The site on this DUF6894 family protein from Shinella poses a mixed chemical problem: its strands are largely hydrophobic, while arginines sit along and beside them. An antibody Fv has to cover the greasy surface without stranding those charges. All structures and binding effects here come from calculation, not from experiment.

Target sequence: MEHGTFARFAGPHRTQQAIEAPMTHYFFHIRSRSERIEDLEGGDFDTVNAAIAEARLAAREILADDLRKGQMDEARLFEIVDSGGRVVACLPFSDVLT

Starting Fv: VH: EVQLVESGGGLVQPGGSLRLSCAASGFTLRNSYIHWVRQAPGKGLEWVAYIMGLIDDTSYADSVKGRFTISADTSKNTAYLQMNSLRAEDTAVYYCARLLIIIIGVHTEDYWGQGTLVTVSS VL: DIQMTQSPSSLSASVGDRVTITCRASQSIDDALAWYQQKPGKAPKLLIYSADTLESGVPSRFSGSGSGTDFTLTISSLQPEDFATYYCQQYYNYPLTFGQGTKVEIK

A model of the two together, with the target as the first chain:
Amino acid sequence: MEHGTFARFAGPHRTQQAIEAPMTHYFFHIRSRSERIEDLEGGDFDTVNAAIAEARLAAREILADDLRKGQMDEARLFEIVDSGGRVVACLPFSDVLT
Amino acid sequence: EVQLVESGGGLVQPGGSLRLSCAASGFTLRNSYIHWVRQAPGKGLEWVAYIMGLIDDTSYADSVKGRFTISADTSKNTAYLQMNSLRAEDTAVYYCARLLIIIIGVHTEDYWGQGTLVTVSS
Amino acid sequence: DIQMTQSPSSLSASVGDRVTITCRASQSIDDALAWYQQKPGKAPKLLIYSADTLESGVPSRFSGSGSGTDFTLTISSLQPEDFATYYCQQYYNYPLTFGQGTKVEIK
């Protein structure tokens, strides 16, 4: 029926789809000594490296906003967590200013 | 180059105390998860504790909880393991390590010190 | 806690042999599995992480496979410098736990 027809014609496209690999959902929690600010929404990324790159940009924006307010708090990090609760990466805010 | 150097091991009686040091060079210790892992003579590896100094995040194995305290001094780029109420089963070579379980930037290598021997014997 | 069970606990092999070591986790750890090599008097050396990814500088004769609960380290052609003790280690959650080790000895 129609399902078998679509599968038959998706061959090369499915090979290119495999290059895209299933997206993984990550959460970007902010941790400091005294608190943990949870990211309840998260985002979908192809790789953990892509998630780290997004976190790096976000950390820079947060620090820039802090600076406009006459503040700078580098004693924070992003804790990047997958949907299973596993911490897959940490990004100290101090490492994004180099 | 990255180096971790343990010191402070020695012979101590049961119930005694000892403080181990892990001096880091080639990276900023406070920005890393620093672990202690021990190995009893002729035995396997046992994770002991970690510290993430930037946020003072620590965790301990059940076998040492309440007796051992991990800390860091960022000005000396050094982590410490304070070991109290020592027991014969705490006899081991103690390694400090920066383990590859969290990716920071583009770096993915882990590093181990050469270890320091702690012997708890009456 | 996640228990890691290695098999065998020791083996004897000759240079050139294919060696296989297995590791089983007491629950799924996805691909959060590392393999270490340790020679007497030395700190452990990371060989493989994420179950199948070779650490920089590790010879290609080492390979890893598996996901979930069952994992394998393979040395395709054993060399004299490969006689050591090998440990698997899970980093899925704390406490971090190691297998009991597999000693690879010369036959």
């Amino acid at each position: 029926m129609e399902h078998g027809t679509f599968a038959r014609f998706a061959g090369p496209h499915r090979t290119q789809q495999a290059i895209e690999a299933p997206m993984t959902h990550y959460f970007f929690h902010i941790r400091s000594r005294s608190e943990r600010i949870e990211d309840l929404e998260g985002g979908d990324f192809d790789t953990v490296n892509a998630a780290i790159a997004e976190a790096r940009l976000a950390a820079r924006e947060i620090l820039a906003d802090d600076l406009r307010k006459g503040q700078m708090d580098e004693a924070r990090l992003f804790e990047i967590v997958d949907s299973g609760g596993r911490v897959v990466a940490c990004l100290p805010f101090s490492d994004v200013l180099t | 180059e990255v180096q971790l150097v343990e010191s402070g091991g020695g012979l101590v009686q049961p119930g005694g105390s000892l403080r181990l040091s892990c001096a880091a060079s080639g990276f900023t210790l406070r920005n890393s998860y620093i672990h202690w892992v021990r190995q009893a003579p002729g035995k396997g590896l046992e994770w002991v504790a970690y510290i993430m100094g930037l946020i003072d995040d620590t965790s301990y194995a059940d076998s040492v909880k309440g007796r051992f305290t991990i800390s860091a001094d960022t000005s000396k780029n050094t982590a410490y393991l304070q070991m109290n109420s020592l027991r014969a089963e705490d006899t081991a070579v103690y390694y400090c390590a920066r383990l590859l379980i969290i990716i920071i930037g583009v770096h993915t290598e882990d590093y181990w010190g050469q270890g320091t021997l702690v012997t708890v014997s009456s | 806690d996640i228990q890691m069970t290695q098999s065998p606990s020791s083996l004897s092999a000759s240079v050139g042999d294919r060696v296989t070591i297995t590791c089983r986790a007491s629950q799924s750890i996805d691909d959060a599995l590392a393999w270490y090599q340790q020679k007497p008097g030395k700190a452990p050396k990371l060989l493989i992480y994420s179950a199948d990814t070779l650490e920089s500088g590790v010879p290609s004769r080492f390979s890893g496979s598996g996901s979930g609960t069952d994992f394998t380290l393979t040395i395709s052609s054993l060399q004299p410098e490969d006689f050591a003790t090998y440990y698997c280690q899970q980093y899925y959650n704390y406490p971090l736990t190691f297998g009991q080790g597999t000693k690879v000895e010369i036959k």

Residues are numbered sequentially along each chain. Each trial is compared with the reference, the best design so far, which is initially the starting Fv.

## Trial 1

Heavy-chain I55E+D56Y+D57K rewrites part of CDR-H2. On the target, Ile55 packs against Arg31, Ser32 and Leu77, Asp56 forms a salt bridge with Arg33, and Asp57 forms one with Arg31. Predicted affinity decreases sharply, and no reliable pose emerges. Removing both carboxylates and putting lysine near an arginine probably spoils the charge match.

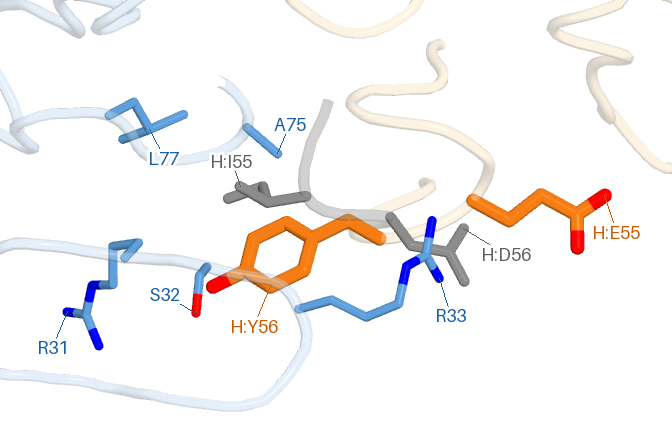
Heavy-chain D56Y and I55E near target Arg31, Arg33 and Leu77, with old side chains gray, new ones orange and target residues blue. Here and below, any dashes link polar atoms that lie close in one sampled model; the text follows the consensus of the predictions, so the two can differ.

## Trial 2

Heavy-chain L54I+D56Y comes with light-chain Y92F. Leu54 rests on target Ala75 and Pro92, Asp56 pairs with target Arg33, and Tyr92 lies against target Arg86. The modelled interaction gets weaker, and the Fv's placement is uncertain. Losing the Asp56 charge is a plausible cause, though the two conservative swaps may contribute.

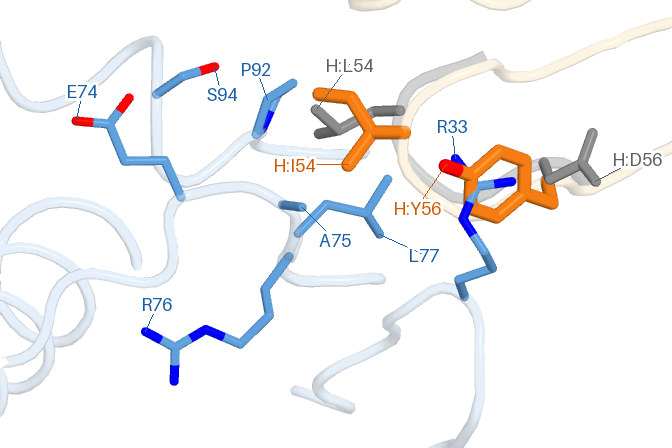
Overlay of heavy-chain L54I and D56Y near target Arg33, Ala75 and Pro92.

## Trial 3

Heavy-chain N31S+I55G shortens two side chains. Asn31 hydrogen-bonds to target Ser94, and Ile55 covers target Arg31, Ser32 and Leu77. The result is a large predicted loss, without a dependable pose. Glycine has no side chain to supply that packing, and serine may not reach its partner.

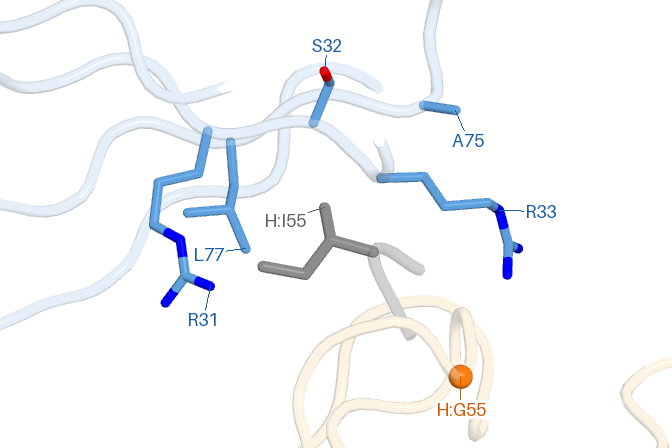
Overlay of heavy-chain I55G near target Arg31, Ser32 and Leu77.

## Trial 4

In heavy-chain L54I+D57N+I102T, the outgoing residues contact target Ala75 and Pro92 (Leu54), Arg31 (Asp57), and Ala89 and Cys90 (Ile102). This variant is expected to be a much weaker binder and cannot be placed with confidence. Asparagine gives up a salt bridge and threonine offers less hydrophobic surface, so the cost may be shared.

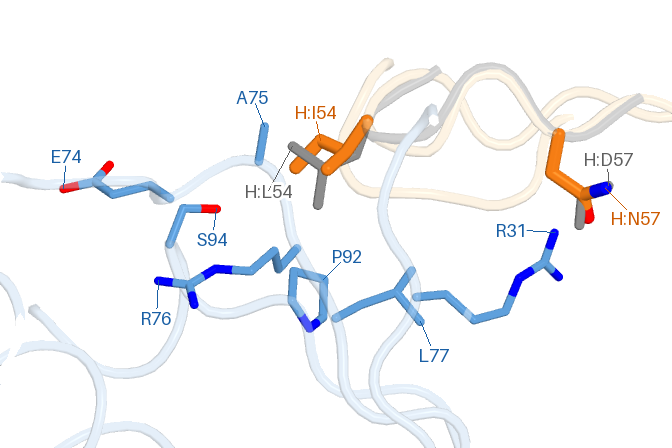
Overlay of heavy-chain L54I and D57N near target Arg31, Ala75 and Pro92.

## Trial 5

Heavy-chain I101R joins light-chain D31N+A32I. Ile101 grazes target Val88, while Asp31 forms a salt bridge with target Arg86 and Ala32 brushes it. Predicted binding is greatly reduced, with no trustworthy pose. Removing an acid and adding a base probably suits this arginine-bearing surface poorly.

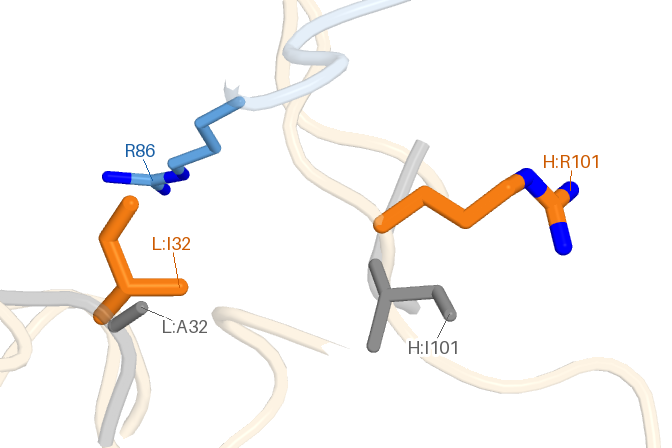
Overlay of heavy-chain I101R and light-chain A32I near target Arg86.

## Trial 6

Heavy-chain L54V+D57I+I104L introduces only aliphatic residues. Leu54 sits on target Ala75 and Pro92, Asp57 pairs with target Arg31, and Ile104 lightly touches target Cys90, Pro92 and Asp95. Predicted affinity decreases steeply, and the binding geometry is unresolved. Isoleucine cannot balance the arginine's charge, and valine may fall short of leucine's contacts.

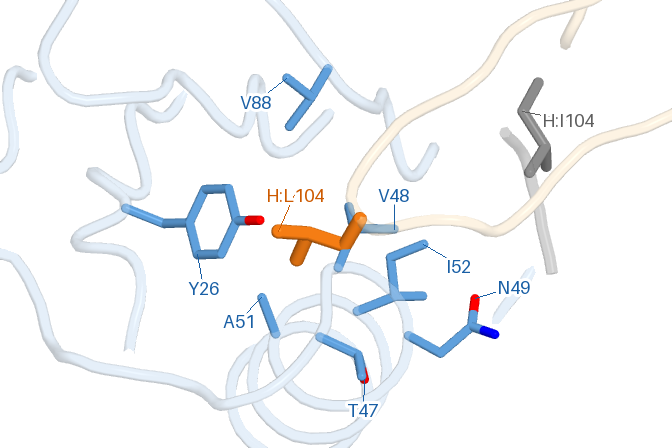
Overlay of heavy-chain I104L near target Val48, Asn49 and Ile52.

## Trial 7

Heavy-chain Y33W is paired with light-chain D31R. Tyr33 packs against target Cys90, and Asp31 is an ionic partner of target Arg86. The modelled interaction gets far weaker, leaving no credible pose. Repulsion between arginines is a likely reason, although the larger tryptophan ring could also interfere.

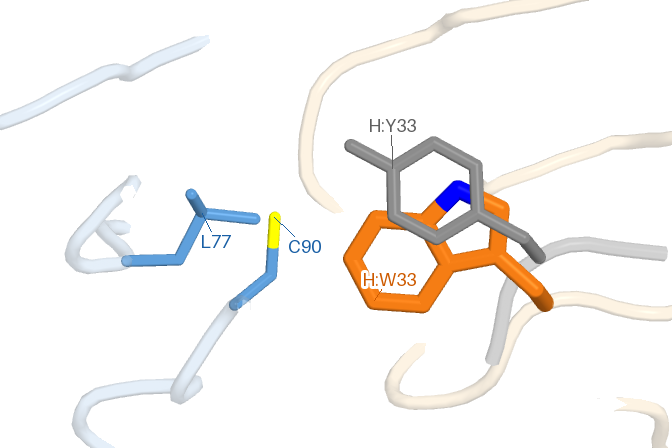
Heavy-chain Y33W near target Leu77 and Cys90.

## Trial 8

Heavy-chain Y33D+D57P+I102L alters each heavy-chain CDR. Tyr33 contacts target Cys90, Ile102 contacts target Ala89 and Cys90, and Asp57 pairs with target Arg31. A large predicted loss follows, and the model settles on no clear pose. Aspartate brings charge to a nonpolar contact, while proline removes a salt bridge and may distort CDR-H2.

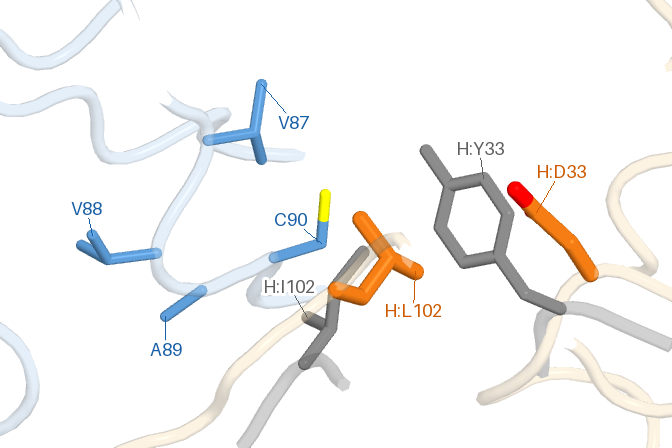
Heavy-chain I102L and Y33D near target Val87, Ala89 and Cys90.

## Trial 9

Heavy-chain L54N and light-chain Y91Q both introduce amides. Leu54 lies on target Ala75 and Pro92, and Tyr91 just reaches target Arg86. Predicted binding is strongly reduced, and the pose is unreliable. Asparagine seems a poor match for a nonpolar patch, though Tyr91 might also support the antibody's own loops.

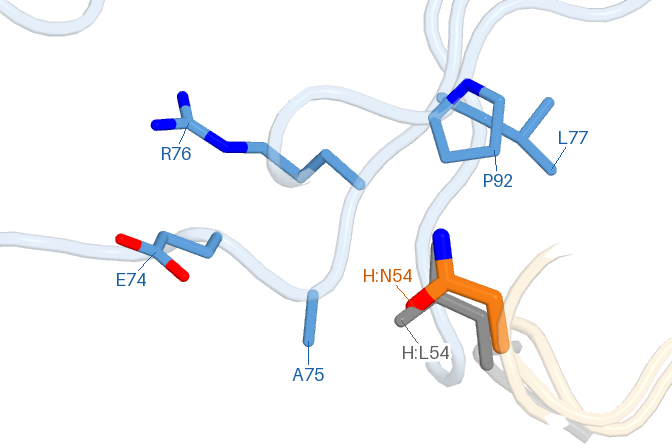
Overlay of heavy-chain L54N near target Ala75, Leu77 and Pro92.

## Trial 10

Heavy-chain M52W+D56Y and light-chain A32W add aromatic bulk. Met52 skims target Leu77 and Pro92, Asp56 pairs with target Arg33, and Ala32 sits at the edge of target Arg86. The variant is expected to be a far weaker binder, with no convincing placement. The loss exceeds that of trial 2, which shares D56Y, so the tryptophans may crowd the interface.

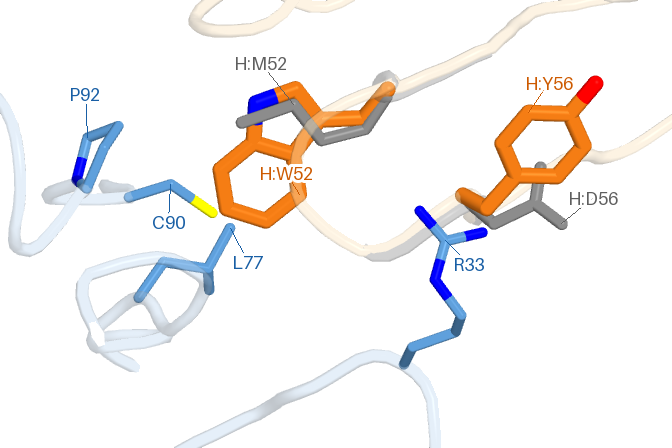
Overlay of heavy-chain M52W and D56Y near target Arg33, Leu77 and Pro92.

## Trial 11

Heavy-chain M52Q+D57N accompanies light-chain Y91N. Met52 has slight contact with target Leu77 and Pro92, as does Tyr91 with target Arg86, while Asp57 forms its salt bridge with target Arg31. Predicted affinity decreases greatly, and no pose is well supported. Every Asp57 replacement so far accompanies a large loss, which suggests its charge matters, although it never changes alone.

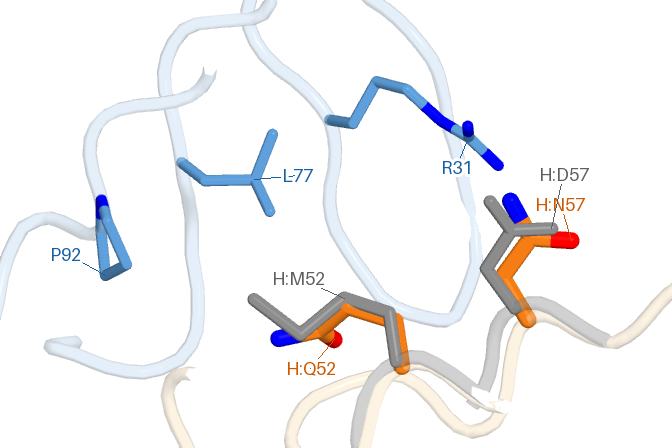
Overlay of heavy-chain D57N and M52Q near target Arg31, Leu77 and Pro92.

## Trial 12

Heavy-chain G105S+T108N is combined with light-chain Y92E. Gly105 and Thr108 make no consistent contact with the target, and Tyr92 packs against target Arg86. The modelled interaction gets stronger, and all three mutations enter the reference.

Glu92 now forms a salt bridge with target Arg86, and heavy-chain Leu54 gains packing on target Leu77. Ser105 and Asn108 have no stable target partners. The new charge pair is the simplest explanation, but the trial does not isolate it.

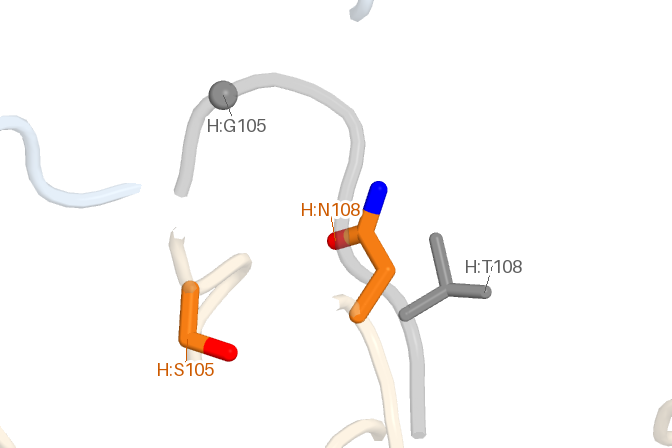
Overlay of heavy-chain G105S and T108N, with no target residue close enough to draw.

## Trial 13

Heavy-chain V106G+H107N changes two CDR-H3 residues that lack persistent target contacts. Predicted affinity increases, and this variant becomes the reference.

Gly106 lightly touches target Asn49 and Ile52, while Asn107 still has no steady partner. Nearby, heavy-chain Ile102 gains packing on target Val87, and heavy-chain Ser105 on target Asp95. A small, flexible glycine may let the loop settle closer, though Asn107 could also shape it.

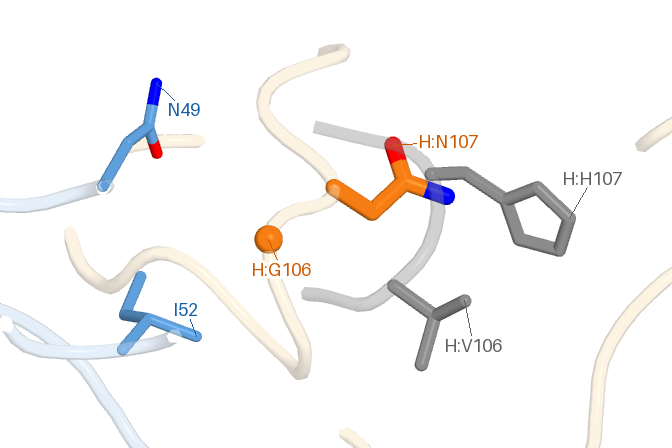
Overlay of heavy-chain V106G and H107N near target Asn49 and Ile52.

## Trial 14

Heavy-chain I55P+G106F replaces Ile55, which packs against target Arg31, Ser32 and Leu77, and Gly106, which grazes target Asn49 and Ile52. Predicted binding is severely reduced, with the pose in doubt. Proline may bend CDR-H2 away from its contacts, and phenylalanine may not fit beside the target helix.

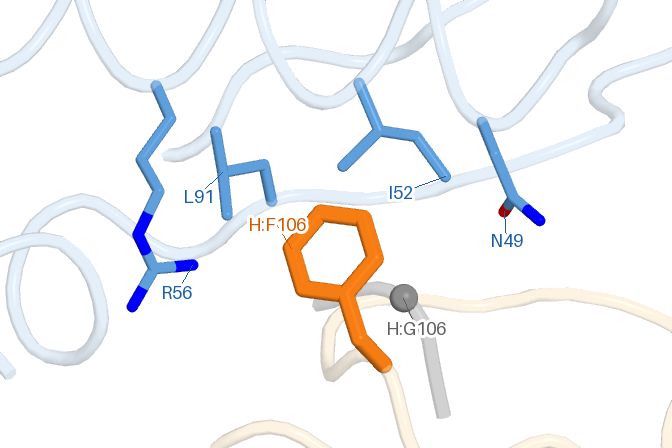
Overlay of heavy-chain G106F near target Asn49, Ile52 and Arg56.

## Trial 15

Heavy-chain I103V+S105Y comes with light-chain D31N. Ile103 packs against target Val48, Ile52 and Ala89 and makes backbone hydrogen bonds with target Val88 and Cys90. Ser105 bonds to the backbone of target Cys90 and also hydrogen-bonds to target Asp95. Asp31 pairs with target Arg86. The outcome is a large predicted loss.

Val103 keeps the backbone bonds and target Ala89 but loses Val48 and Ile52. Tyr105 trades its hydrogen bonds for packing on target Ile52 and Arg56. Asn31 makes a hydrogen bond in place of the salt bridge, and heavy-chain Ile102 loses target Val87. The tyrosine's new packing apparently cannot repay these losses.

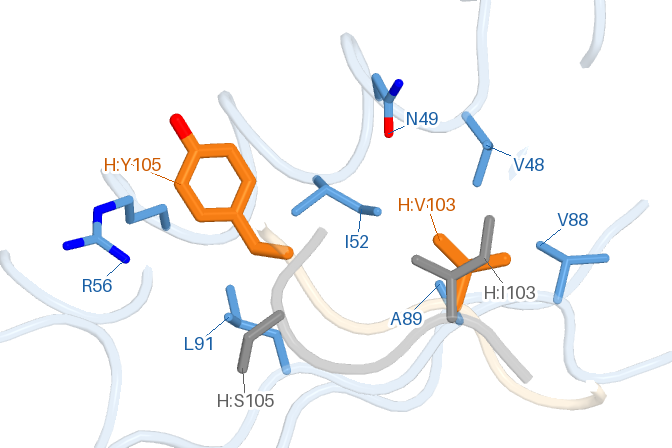
Heavy-chain S105Y and I103V near target Val48, Ile52, Arg56 and Ala89.

## Trial 16

In heavy-chain M52D+I55P+I104V, Met52 starts against target Leu77, Ile55 against target Arg31, Ser32 and Leu77, and Ile104 in light contact with target Cys90 and Pro92. The modelled interaction gets much weaker, and no firm pose is found. Putting a carboxylate and a proline beside that leucine probably disrupts its hydrophobic cover.

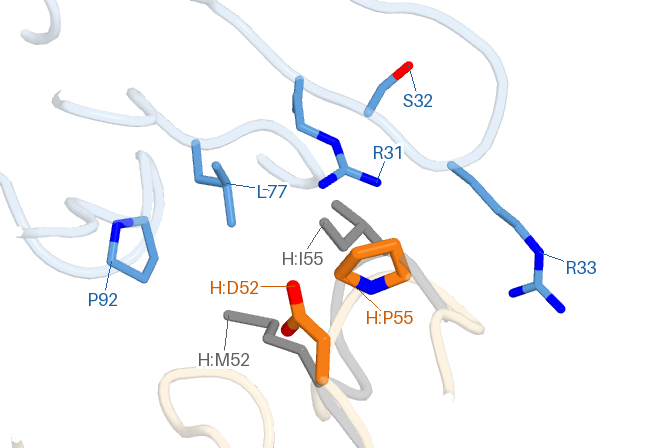
Overlay of heavy-chain I55P and M52D near target Arg31, Ser32 and Leu77.

## Trial 17

Heavy-chain S32N+L100N+I102M changes Ser32 and Leu100, neither in regular contact with the target, and Ile102, which packs against target Val87 and Ala89. There is a predicted gain, and all three mutations are kept.

Met102 packs against target Val87 and Val88, the new asparagines make no lasting target contact, and heavy-chain Tyr33 loses its packing on target Cys90. Flexible methionine may follow the strand better, but these contact exchanges do not clearly explain the gain.

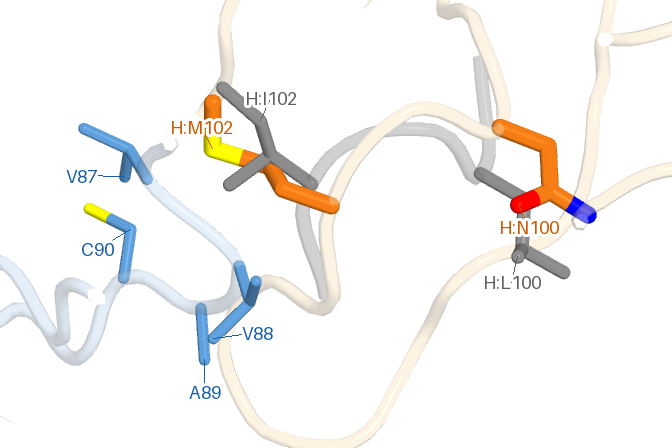
Heavy-chain I102M and L100N near target Val87, Val88, Ala89 and Cys90.

## The resulting design

The trial 17 variant is the best overall. It has a confidently modelled interface and is expected to be a much stronger binder than the starting Fv. It carries heavy-chain S32N+L100N+I102M+G105S+V106G+H107N+T108N and light-chain Y92E.

Final Fv: VH: EVQLVESGGGLVQPGGSLRLSCAASGFTLRNNYIHWVRQAPGKGLEWVAYIMGLIDDTSYADSVKGRFTISADTSKNTAYLQMNSLRAEDTAVYYCARLNIMIISGNNEDYWGQGTLVTVSS VL: DIQMTQSPSSLSASVGDRVTITCRASQSIDDALAWYQQKPGKAPKLLIYSADTLESGVPSRFSGSGSGTDFTLTISSLQPEDFATYYCQQYENYPLTFGQGTKVEIK

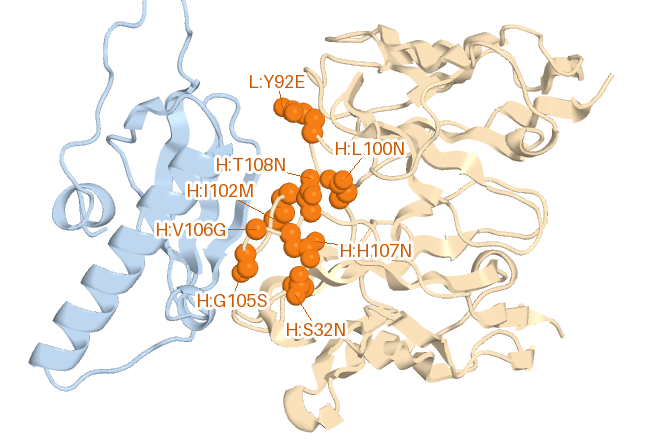
The final complex, with the target pale blue, the binder pale orange and side chains that differ from the start as orange spheres.

## What the target wants

Because mutations always come in groups, individual preferences remain inferences. The predictions favor acids facing the target's arginines: light-chain Asp30, Asp31 and Glu92 around Arg86, and heavy-chain Asp57 at Arg31. Heavy-chain Asp56 also appears worth keeping beside target Arg33, although the final model shows only packing there.

They favor aliphatic side chains at heavy-chain Met52, Leu54 and Ile55, which together cover target Ala75, Leu77 and Pro92. Heavy-chain Asn31 adds hydrogen bonds to target Ser94 and Asp95.

In CDR-H3, they favor backbone pairing with target Val88 and Cys90 through heavy-chain Ile103 and Ser105. Hydrophobic heavy-chain Met102 and Ile103 cover that strand, with Ile103 also reaching target Ile52. Small heavy-chain Ser105 hydrogen-bonds to target Asp95, and Gly106 probably leaves room for the helix.

The predictions argue against neutralizing or reversing the acids, against polar residues, glycine or proline in the hydrophobic part of CDR-H2, and against large aromatics at heavy-chain positions 52, 105 and 106 or light-chain position 32.